The target is the plasmid stabilization system protein ParE from Verrucomicrobiaceae.

Target sequence: MKIPVVILAGAESDIQHIYNRLSDQRDGAGDDFMEQLGGVIRQLEIFPQSAPQRMLGFRRALVPGYVYGLYYQIEPRGIMVHLIADLRQDPDMLLQKLRERLE

Starting antibody Fv, numbered sequentially along each chain: VH: QVKLVESGGGVVQPGRSLRLSCEASGFIVLLVEVHWVRQAPGKGLEWVAVILPFSDSTYYADSVKGRFTISRDNSKNTVFMQMDSLRAEDTAVYYCHRESATPRGQIAYWGQGTLVTVSS VL: DIQMTQSPSTLSASVGDRVTITCRASQSVLNDLAWYQQKAGKAPKLLIYKASKLASGVPSRFSGSGSETDFTLTISSLQPDDVATYYCQQDLTFPWTFGQGTKVEIK

Co-folded model of the target and the binder:
Amino acid sequence: MKIPVVILAGAESDIQHIYNRLSDQRDGAGDDFMEQLGGVIRQLEIFPQSAPQRMLGFRRALVPGYVYGLYYQIEPRGIMVHLIADLRQDPDMLLQKLRERLE
Amino acid sequence: QVKLVESGGGVVQPGRSLRLSCEASGFIVLLVEVHWVRQAPGKGLEWVAVILPFSDSTYYADSVKGRFTISRDNSKNTVFMQMDSLRAEDTAVYYCHRESATPRGQIAYWGQGTLVTVSS
Amino acid sequence: DIQMTQSPSTLSASVGDRVTITCRASQSVLNDLAWYQQKAGKAPKLLIYKASKLASGVPSRFSGSGSETDFTLTISSLQPDDVATYYCQQDLTFPWTFGQGTKVEIK
């Protein structure tokens, strides 16, 4: 049974920024990222608990071949994606972003 | 900053074709359901078609099945609707539509609409 | 397909009146019902989603209630800016279906 993945507005904005940045660096790089992200989303629809819990009770899935993590929570309405972030950044900054996305 | 702009409407004879475009800004069309909804002059709203995120899965109202095709070009961040074998009853304003989910609520986004007139 | 039937088709009321519009689904849509406002020449504007939740930026005089098959949109105190056509819509299943609309006018 599939559980719907809902990309919240903040995460949509994150993906837009990542897509634009990668596409500016190399033709087709943004599209390659979107393909890998789509794979992560399909896996989460089938195995919602496949990623371990991290900060603030969020689960974090990795995007294969990239340094981006997808932070989500499982709710009755679906798998809620709150943030997609570069995992190389300061952990305190990531924590603050996650707090802001919950509000 | 989310914006949807429809284009491609016009006046055509029955049996002819048109292609509508819905150009998006402020979001990536691959990430969301994008819908076409139409409204005949003086009539109510009628849902027409949808394209699902991350796939080529599409659904159509019975009234347009086999004649209309919704598609997406990610490089242009644009959703299209190819309308073939047009009939007088397809005369309507065509709207592009999506919804945004937030932790606290929901916002609906609609374009301005594009008028399609099918008459002999 | 799930048919949505609105009542009344046209409603005329005075400024300040309480206005009630009803919507009936031919089968249960749970709470997956939205209310839209549409002014002449404009795209629809979302007022209520999930039967009872107020959309962002919508005045609090609008409220929604009901579940399953019977739903109500209420305007607690009608204002001149509320002159419009109102549609209910189920979003439980494809095809999405709309009510036929209720035109609200000021006397």

All the effects described come from structures predicted by computer and assessed at the binding interface, not from measurements.

## Variant 1: heavy-chain 102

Replacing heavy-chain threonine 102 with aspartate, in CDR-H3, is predicted to make the antibody associate less readily than the starting design, our first reference. Neither has a reliable pose, so contacts cannot explain the difference.

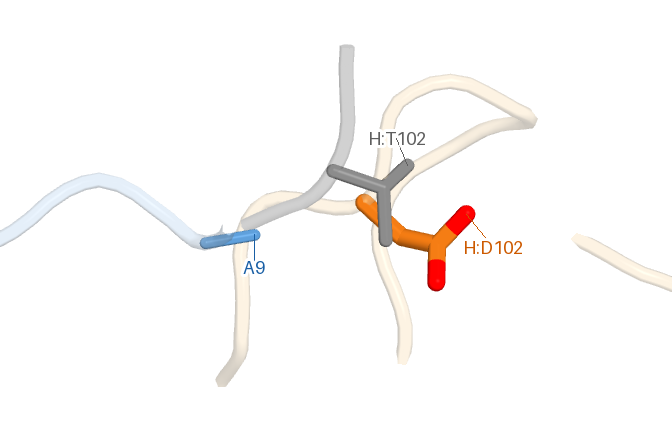
Heavy-chain threonine 102 to aspartate near target Ala9, with the old binder overlaid on the new pose (old side chain gray, new orange, target blue). Here and below, any dashes link polar atoms that lie close in one sampled model; only those that persist from model to model count as bonds in the text.

## Variant 2: heavy-chain 31, 54 and 102

Changing heavy-chain leucine 31 to tyrosine, phenylalanine 54 to leucine and threonine 102 to glycine is predicted to harm binding. All three heavy-chain CDRs change and the pose remains uncertain, so no single replacement can be blamed.

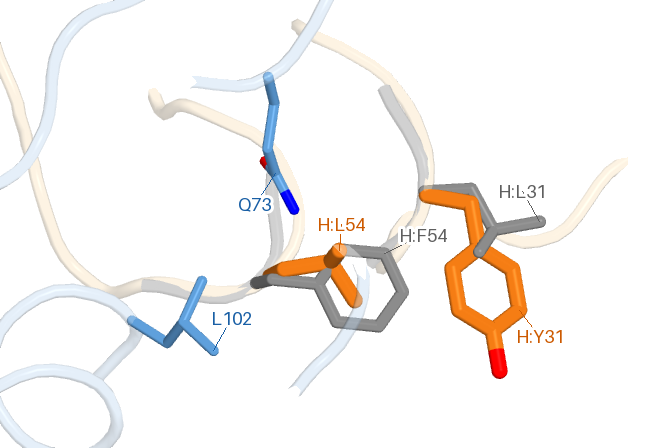
Heavy-chain phenylalanine 54 to leucine and leucine 31 to tyrosine, overlaid near target Gln73 and Leu102.

## Variant 3: heavy-chain 30 and 103, light-chain 32

This variant takes heavy-chain leucine 30 to proline, heavy-chain proline 103 to glutamate and light-chain aspartate 32 to leucine. By the model's reckoning, it is a weaker binder. Moving prolines can reshape loops, but there is still no dependable pose to interpret.

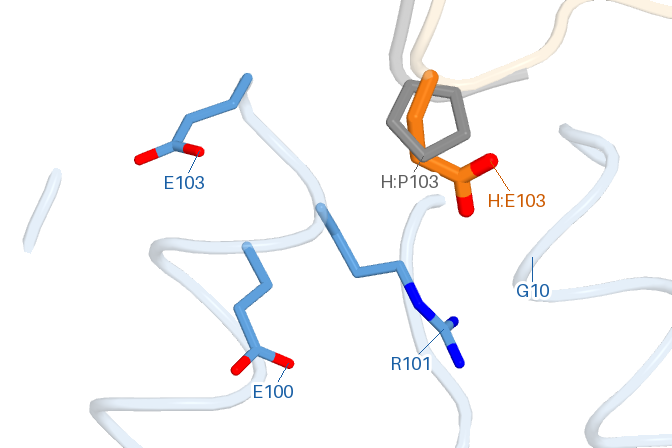
Heavy-chain proline 103 to glutamate, overlaid near target Gly10, Glu100, Arg101 and Glu103.

## Variant 4: heavy-chain 54

With heavy-chain phenylalanine 54 changed to tryptophan, the antibody is expected to associate more readily, and this becomes the reference. A confident pose appears, with this CDR-H2 side chain against target Met34, Leu37, Gly38 and Ile41. That helical surface is hydrophobic, and the glycine plausibly leaves room for a broad ring.

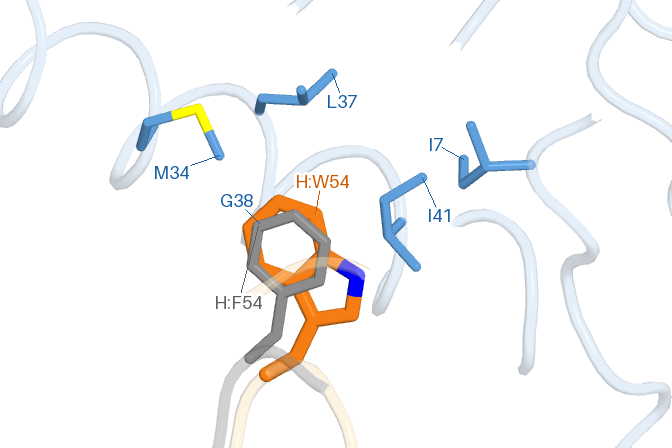
Heavy-chain phenylalanine 54 to tryptophan, with target Ile7, Met34, Leu37, Gly38 and Ile41.

## Variant 5: heavy-chain 101

Changing heavy-chain alanine 101 to glutamate is predicted to be very harmful to binding. In the reference, this CDR-H3 residue makes a backbone-to-backbone hydrogen bond with target Ala9; the variant has no reliable pose. A charge may be poorly accommodated here in this arrangement.

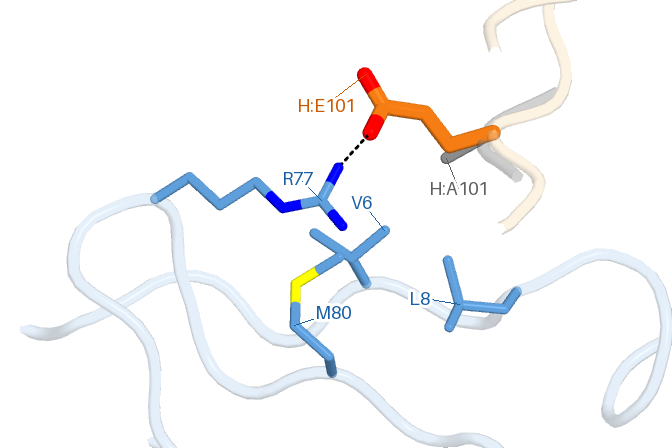
Heavy-chain alanine 101 to glutamate, with target Val6, Leu8, Arg77 and Met80.

## Variant 6: heavy-chain 101

Taking heavy-chain alanine 101 to aspartate gives, by the model's reckoning, a far weaker binder. The pose that held the bond to target Ala9 again becomes uncertain. Shortening the acid does not help, which suggests that the charge is the difficulty in this reference.

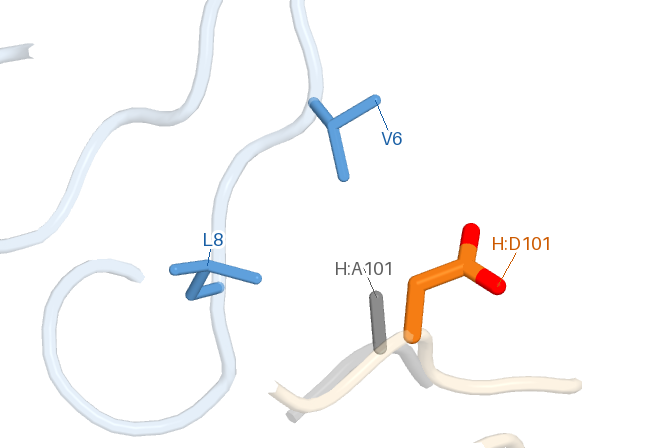
Heavy-chain alanine 101 to aspartate, with target Val6 and Leu8.

## Variant 7: heavy-chain 31

With heavy-chain leucine 31 changed to phenylalanine, the antibody is expected to associate far less readily. The CDR-H1 leucine rests against target Ile15 and Met34, whereas the variant finds no dependable pose. Both side chains are hydrophobic, so the rigid ring is probably the wrong shape.

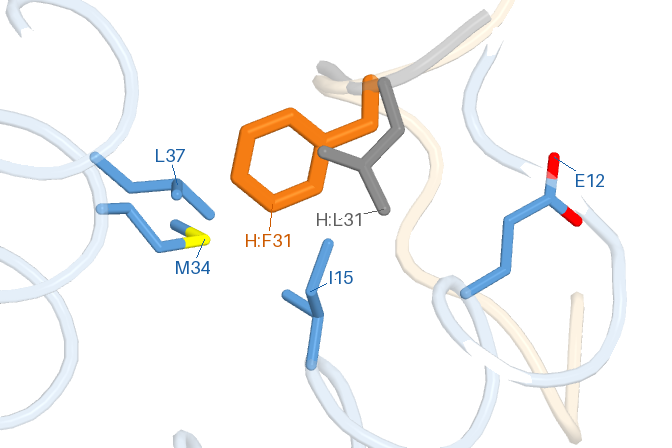
Heavy-chain leucine 31 to phenylalanine, with target Glu12, Ile15, Met34 and Leu37.

## Variant 8: heavy-chain 57, light-chain 32 and 94

Here heavy-chain serine 57 goes to threonine, light-chain aspartate 32 to tyrosine and light-chain phenylalanine 94 to tyrosine. The predicted benefit to binding is large, and this becomes the reference.

None of the old residues holds a steady contact. Now heavy-chain Thr57 hydrogen-bonds to target Lys2. Light-chain Tyr32, in CDR-L1, bonds to target Glu75 and lies against Pro76 and Arg77, while light-chain Tyr94, in CDR-L3, meets target Pro4 and bonds to Arg77. Tyrosine suits such mixed surfaces, offering a ring for packing and a hydroxyl for polar partners.

The pose also shifts. Heavy-chain Glu33 gains a salt bridge with target Arg77, and heavy-chain Leu52 and Trp54 reach target Pro4 and Ile7, respectively. Heavy-chain Phe27 and Ile28 give up contacts around target Ile15 and Gln16. The credit belongs to the combination.

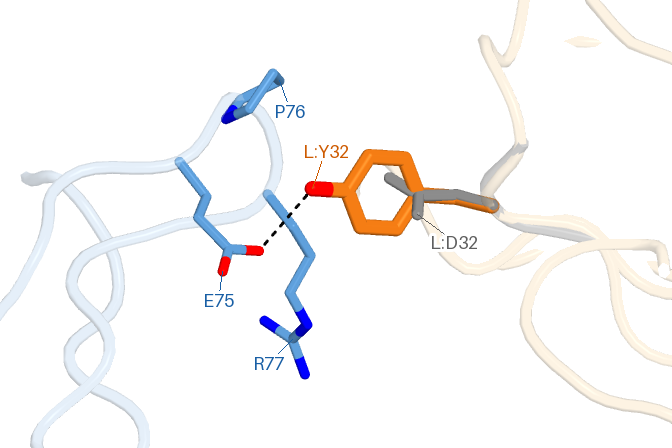
Light-chain aspartate 32 to tyrosine, overlaid on the new pose with target Glu75, Pro76 and Arg77.

## Variant 9: heavy-chain 52 and 59, light-chain 32

This variant changes heavy-chain leucine 52 to tyrosine, heavy-chain tyrosine 59 to arginine and light-chain tyrosine 32 to leucine. The model makes it a far weaker binder, with no trustworthy pose. Crowding at target Pro4, a positive charge near target Lys2, or loss of the ring and hydroxyl at target Glu75 to Arg77 could each contribute.

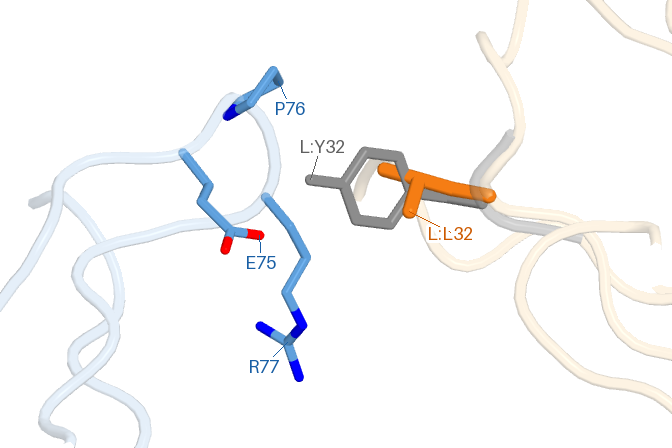
Light-chain tyrosine 32 to leucine, laid onto the earlier pose with target Glu75, Pro76 and Arg77.

## Variant 10: heavy-chain 100

With heavy-chain serine 100 changed to leucine, predicted association is about the same, so the reference stays. Leucine packs against target Ala9, which serine only grazes. However, heavy-chain Ala101 loses its backbone bond to that residue and heavy-chain Thr102 its packing, so gains and losses seem to cancel.

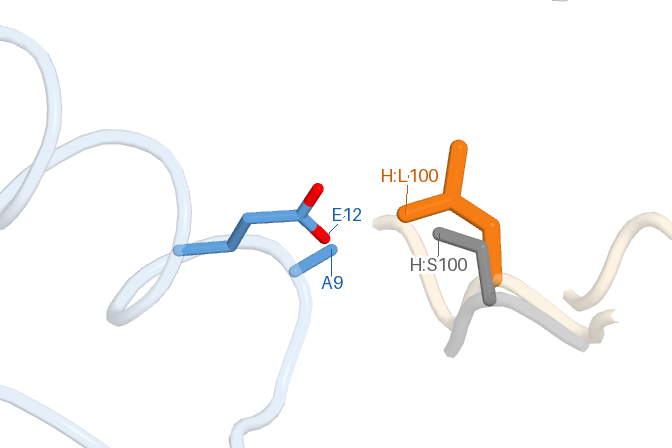
Heavy-chain serine 100 to leucine, with target Ala9 and Glu12.

## Variant 11: heavy-chain 54

Returning heavy-chain tryptophan 54 to phenylalanine is predicted to benefit binding, giving a new reference. Both rings contact target Ile7, Ile15, Met34, Leu37, Gly38 and Ile41. Tryptophan's hydrogen bond to the target Met34 backbone gives way to a backbone bond with target Arg42. This reverses variant 4, so the preferred ring apparently depends on the surrounding interface, which has since shifted.

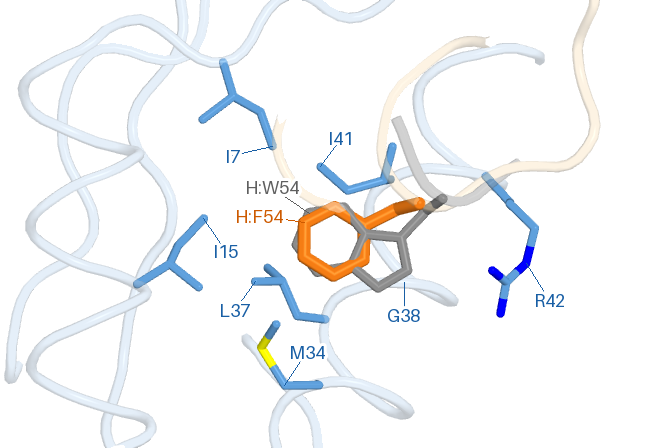
Heavy-chain tryptophan 54 to phenylalanine, with target Ile7, Ile15, Met34, Leu37, Gly38, Ile41 and Arg42.

## Variant 12: heavy-chain 28, light-chain 30 and 32

Changing heavy-chain isoleucine 28 to asparagine, light-chain leucine 30 to phenylalanine and light-chain tyrosine 32 to aspartate gives a weaker binder in the model. The first position stays marginal and the second keeps its contact with target Pro76. Light-chain Asp32, though, loses the bond to target Glu75 and only brushes Arg77. Light-chain Asp91 gains a salt bridge to that arginine as light-chain Tyr94 loses its bond to it. Removing Tyr32 is the likeliest cause, although it is not isolated.

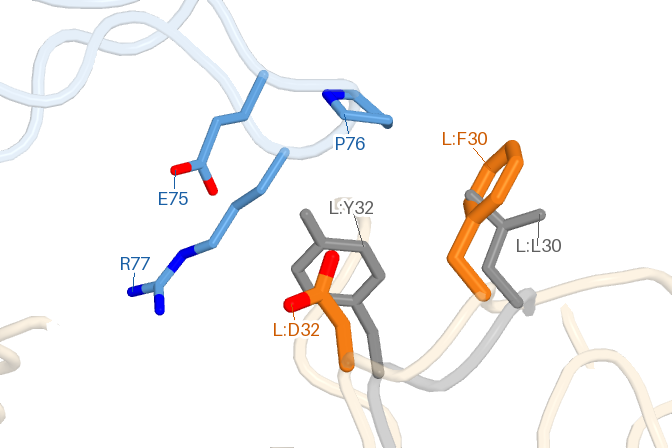
Light-chain tyrosine 32 to aspartate and leucine 30 to phenylalanine, with target Glu75, Pro76 and Arg77.

## Variant 13: heavy-chain 28, 59 and 101

Taking heavy-chain isoleucine 28 to tyrosine, tyrosine 59 to glutamine and alanine 101 to phenylalanine leaves predicted association about level, and the reference stays. Heavy-chain Tyr28 packs against target Gln16, and heavy-chain Phe101 covers target Val6 and Leu8 while bonding to the Ala9 backbone. Perhaps offsetting this, position 59 loses its faint contacts and light-chain Tyr32 its bond to target Glu75.

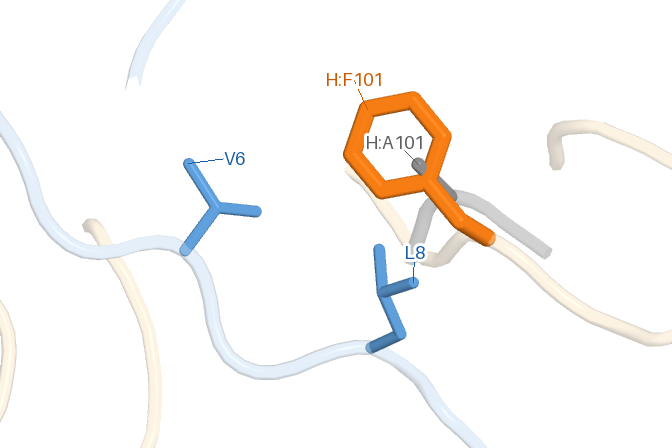
Heavy-chain alanine 101 to phenylalanine, with target Val6 and Leu8.

## Variant 14: heavy-chain 103

Changing heavy-chain proline 103 to glycine is predicted to be inconsequential for binding and is not kept. The proline only skims the target's C-terminal residues and glycine makes no steady contact, so little seems at stake.

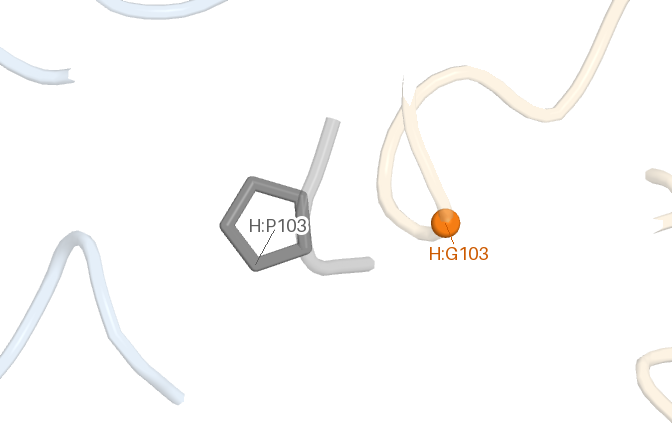
Heavy-chain proline 103 to glycine, overlaid, with no target residue close enough to draw.

## Variant 15: heavy-chain 33, 101 and 106

This variant takes heavy-chain glutamate 33 to serine, alanine 101 to glutamate and glutamine 106 to arginine. By the model's reckoning it is a stronger binder, and it becomes the reference.

The salt bridge to target Arg77 passes from heavy-chain Glu33 to Glu101, which also packs against target Leu8 and bonds to the Ala9 backbone. Heavy-chain Ser33 merely grazes target Val5. Compare variant 5: Glu101 may fit now because the pose has shifted, or because Glu33 no longer competes for the arginine. The gain comes despite heavy-chain Arg106 and light-chain Lys50 sitting near the like-charged target Arg77, and despite light-chain Tyr94 losing its bond there.

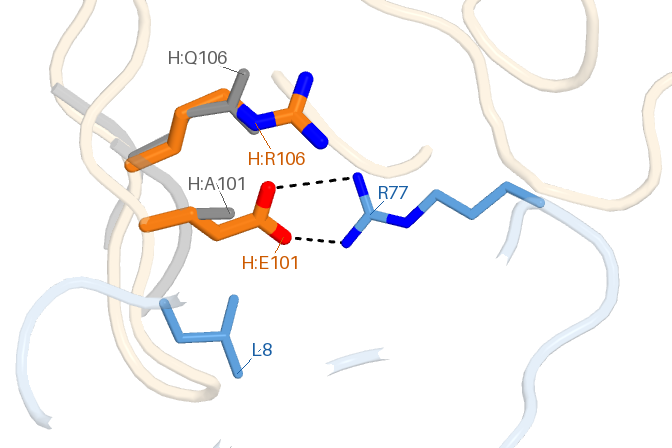
Heavy-chain alanine 101 to glutamate and glutamine 106 to arginine, with target Leu8 and Arg77.

## Variant 16: heavy-chain 54, 100 and 106

With heavy-chain phenylalanine 54 changed to methionine, serine 100 to asparagine and arginine 106 to methionine, the antibody is expected to associate about as readily, and the reference stays. Heavy-chain Met54 keeps the helical patch but misses target Ile7, heavy-chain Asn100 remains marginal, and heavy-chain Ser55 stops packing on target Arg42. Removing the positive charge near target Arg77 may compensate for these losses.

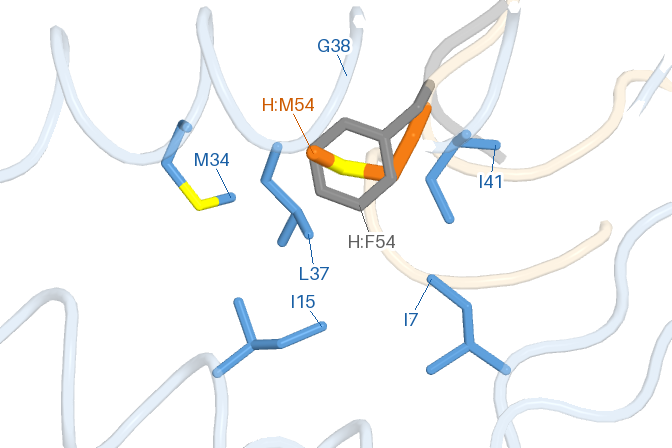
Heavy-chain phenylalanine 54 to methionine, with target Ile7, Ile15, Met34, Leu37, Gly38 and Ile41.

## Variant 17: heavy-chain 32, 55 and 98

Changing heavy-chain valine 32 to asparagine, serine 55 to arginine and arginine 98 to isoleucine is predicted to harm binding greatly, and no reliable pose remains. The valine is peripheral, but heavy-chain Arg98 forms a salt bridge with target Glu12, and heavy-chain Ser55 nestles against target Arg42 while bonding to Glu45. Losing that bridge or placing a bulky positive charge beside target Arg42 could be responsible.

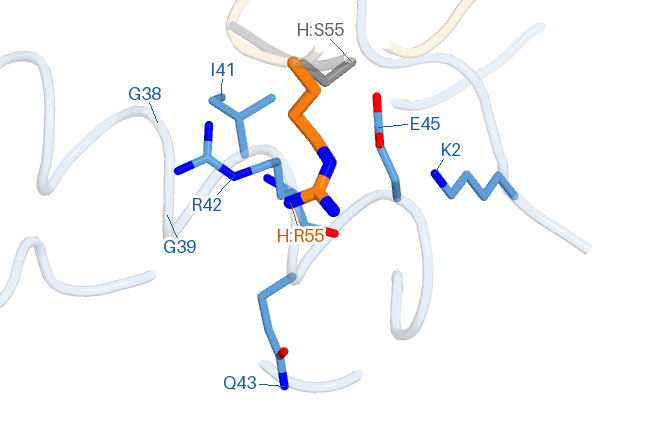
Heavy-chain serine 55 to arginine, laid onto the earlier pose near target Lys2, Ile41, Arg42 and Glu45.

## What the predictions favor

Variant 15 is the best design overall, with a confident interface and far better predicted binding than the start. It carries heavy-chain Ser33, Thr57, Glu101 and Arg106, and light-chain Tyr32 and Tyr94.

Final sequence: VH: QVKLVESGGGVVQPGRSLRLSCEASGFIVLLVSVHWVRQAPGKGLEWVAVILPFSDTTYYADSVKGRFTISRDNSKNTVFMQMDSLRAEDTAVYYCHRESETPRGRIAYWGQGTLVTVSS VL: DIQMTQSPSTLSASVGDRVTITCRASQSVLNYLAWYQQKAGKAPKLLIYKASKLASGVPSRFSGSGSETDFTLTISSLQPDDVATYYCQQDLTYPWTFGQGTKVEIK

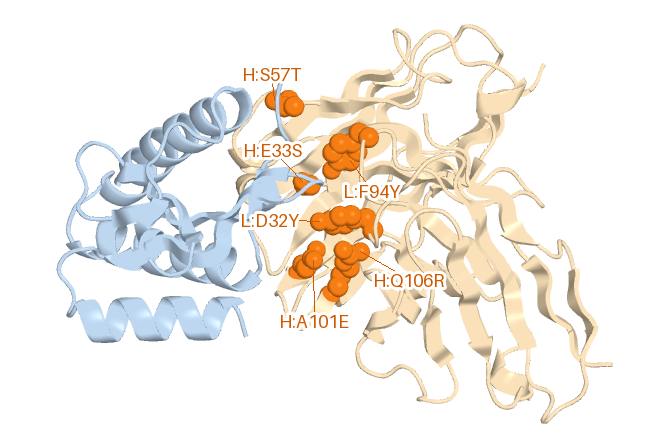
The final complex, with the target pale blue, the binder pale orange and side chains that differ from the start as orange spheres.

The predictions favor a large hydrophobic side chain at heavy-chain 54, phenylalanine in this pose, covering target Ile7, Met34, Leu37, Gly38 and Ile41, with heavy-chain Leu31 alongside at target Ile15 and Met34. Small hydroxyl-bearing residues at heavy-chain 55 and 57 serve target Glu45 and Lys2, and heavy-chain Arg98 pairs with target Glu12.

Around target Arg77, they favor light-chain Tyr32 spanning target Glu75 to Arg77, and an acidic partner, best placed at heavy-chain 101 in the company of Ser33 and Arg106. Light-chain Tyr94 and heavy-chain Leu52 cover target Pro4.

They argue against a ring at heavy-chain 31, an acid at heavy-chain 101 without the accompanying changes, and combinations that remove light-chain Tyr32 or heavy-chain Ser55 and Arg98. Extra packing brings no predicted gain where existing hydrogen bonds are lost with it.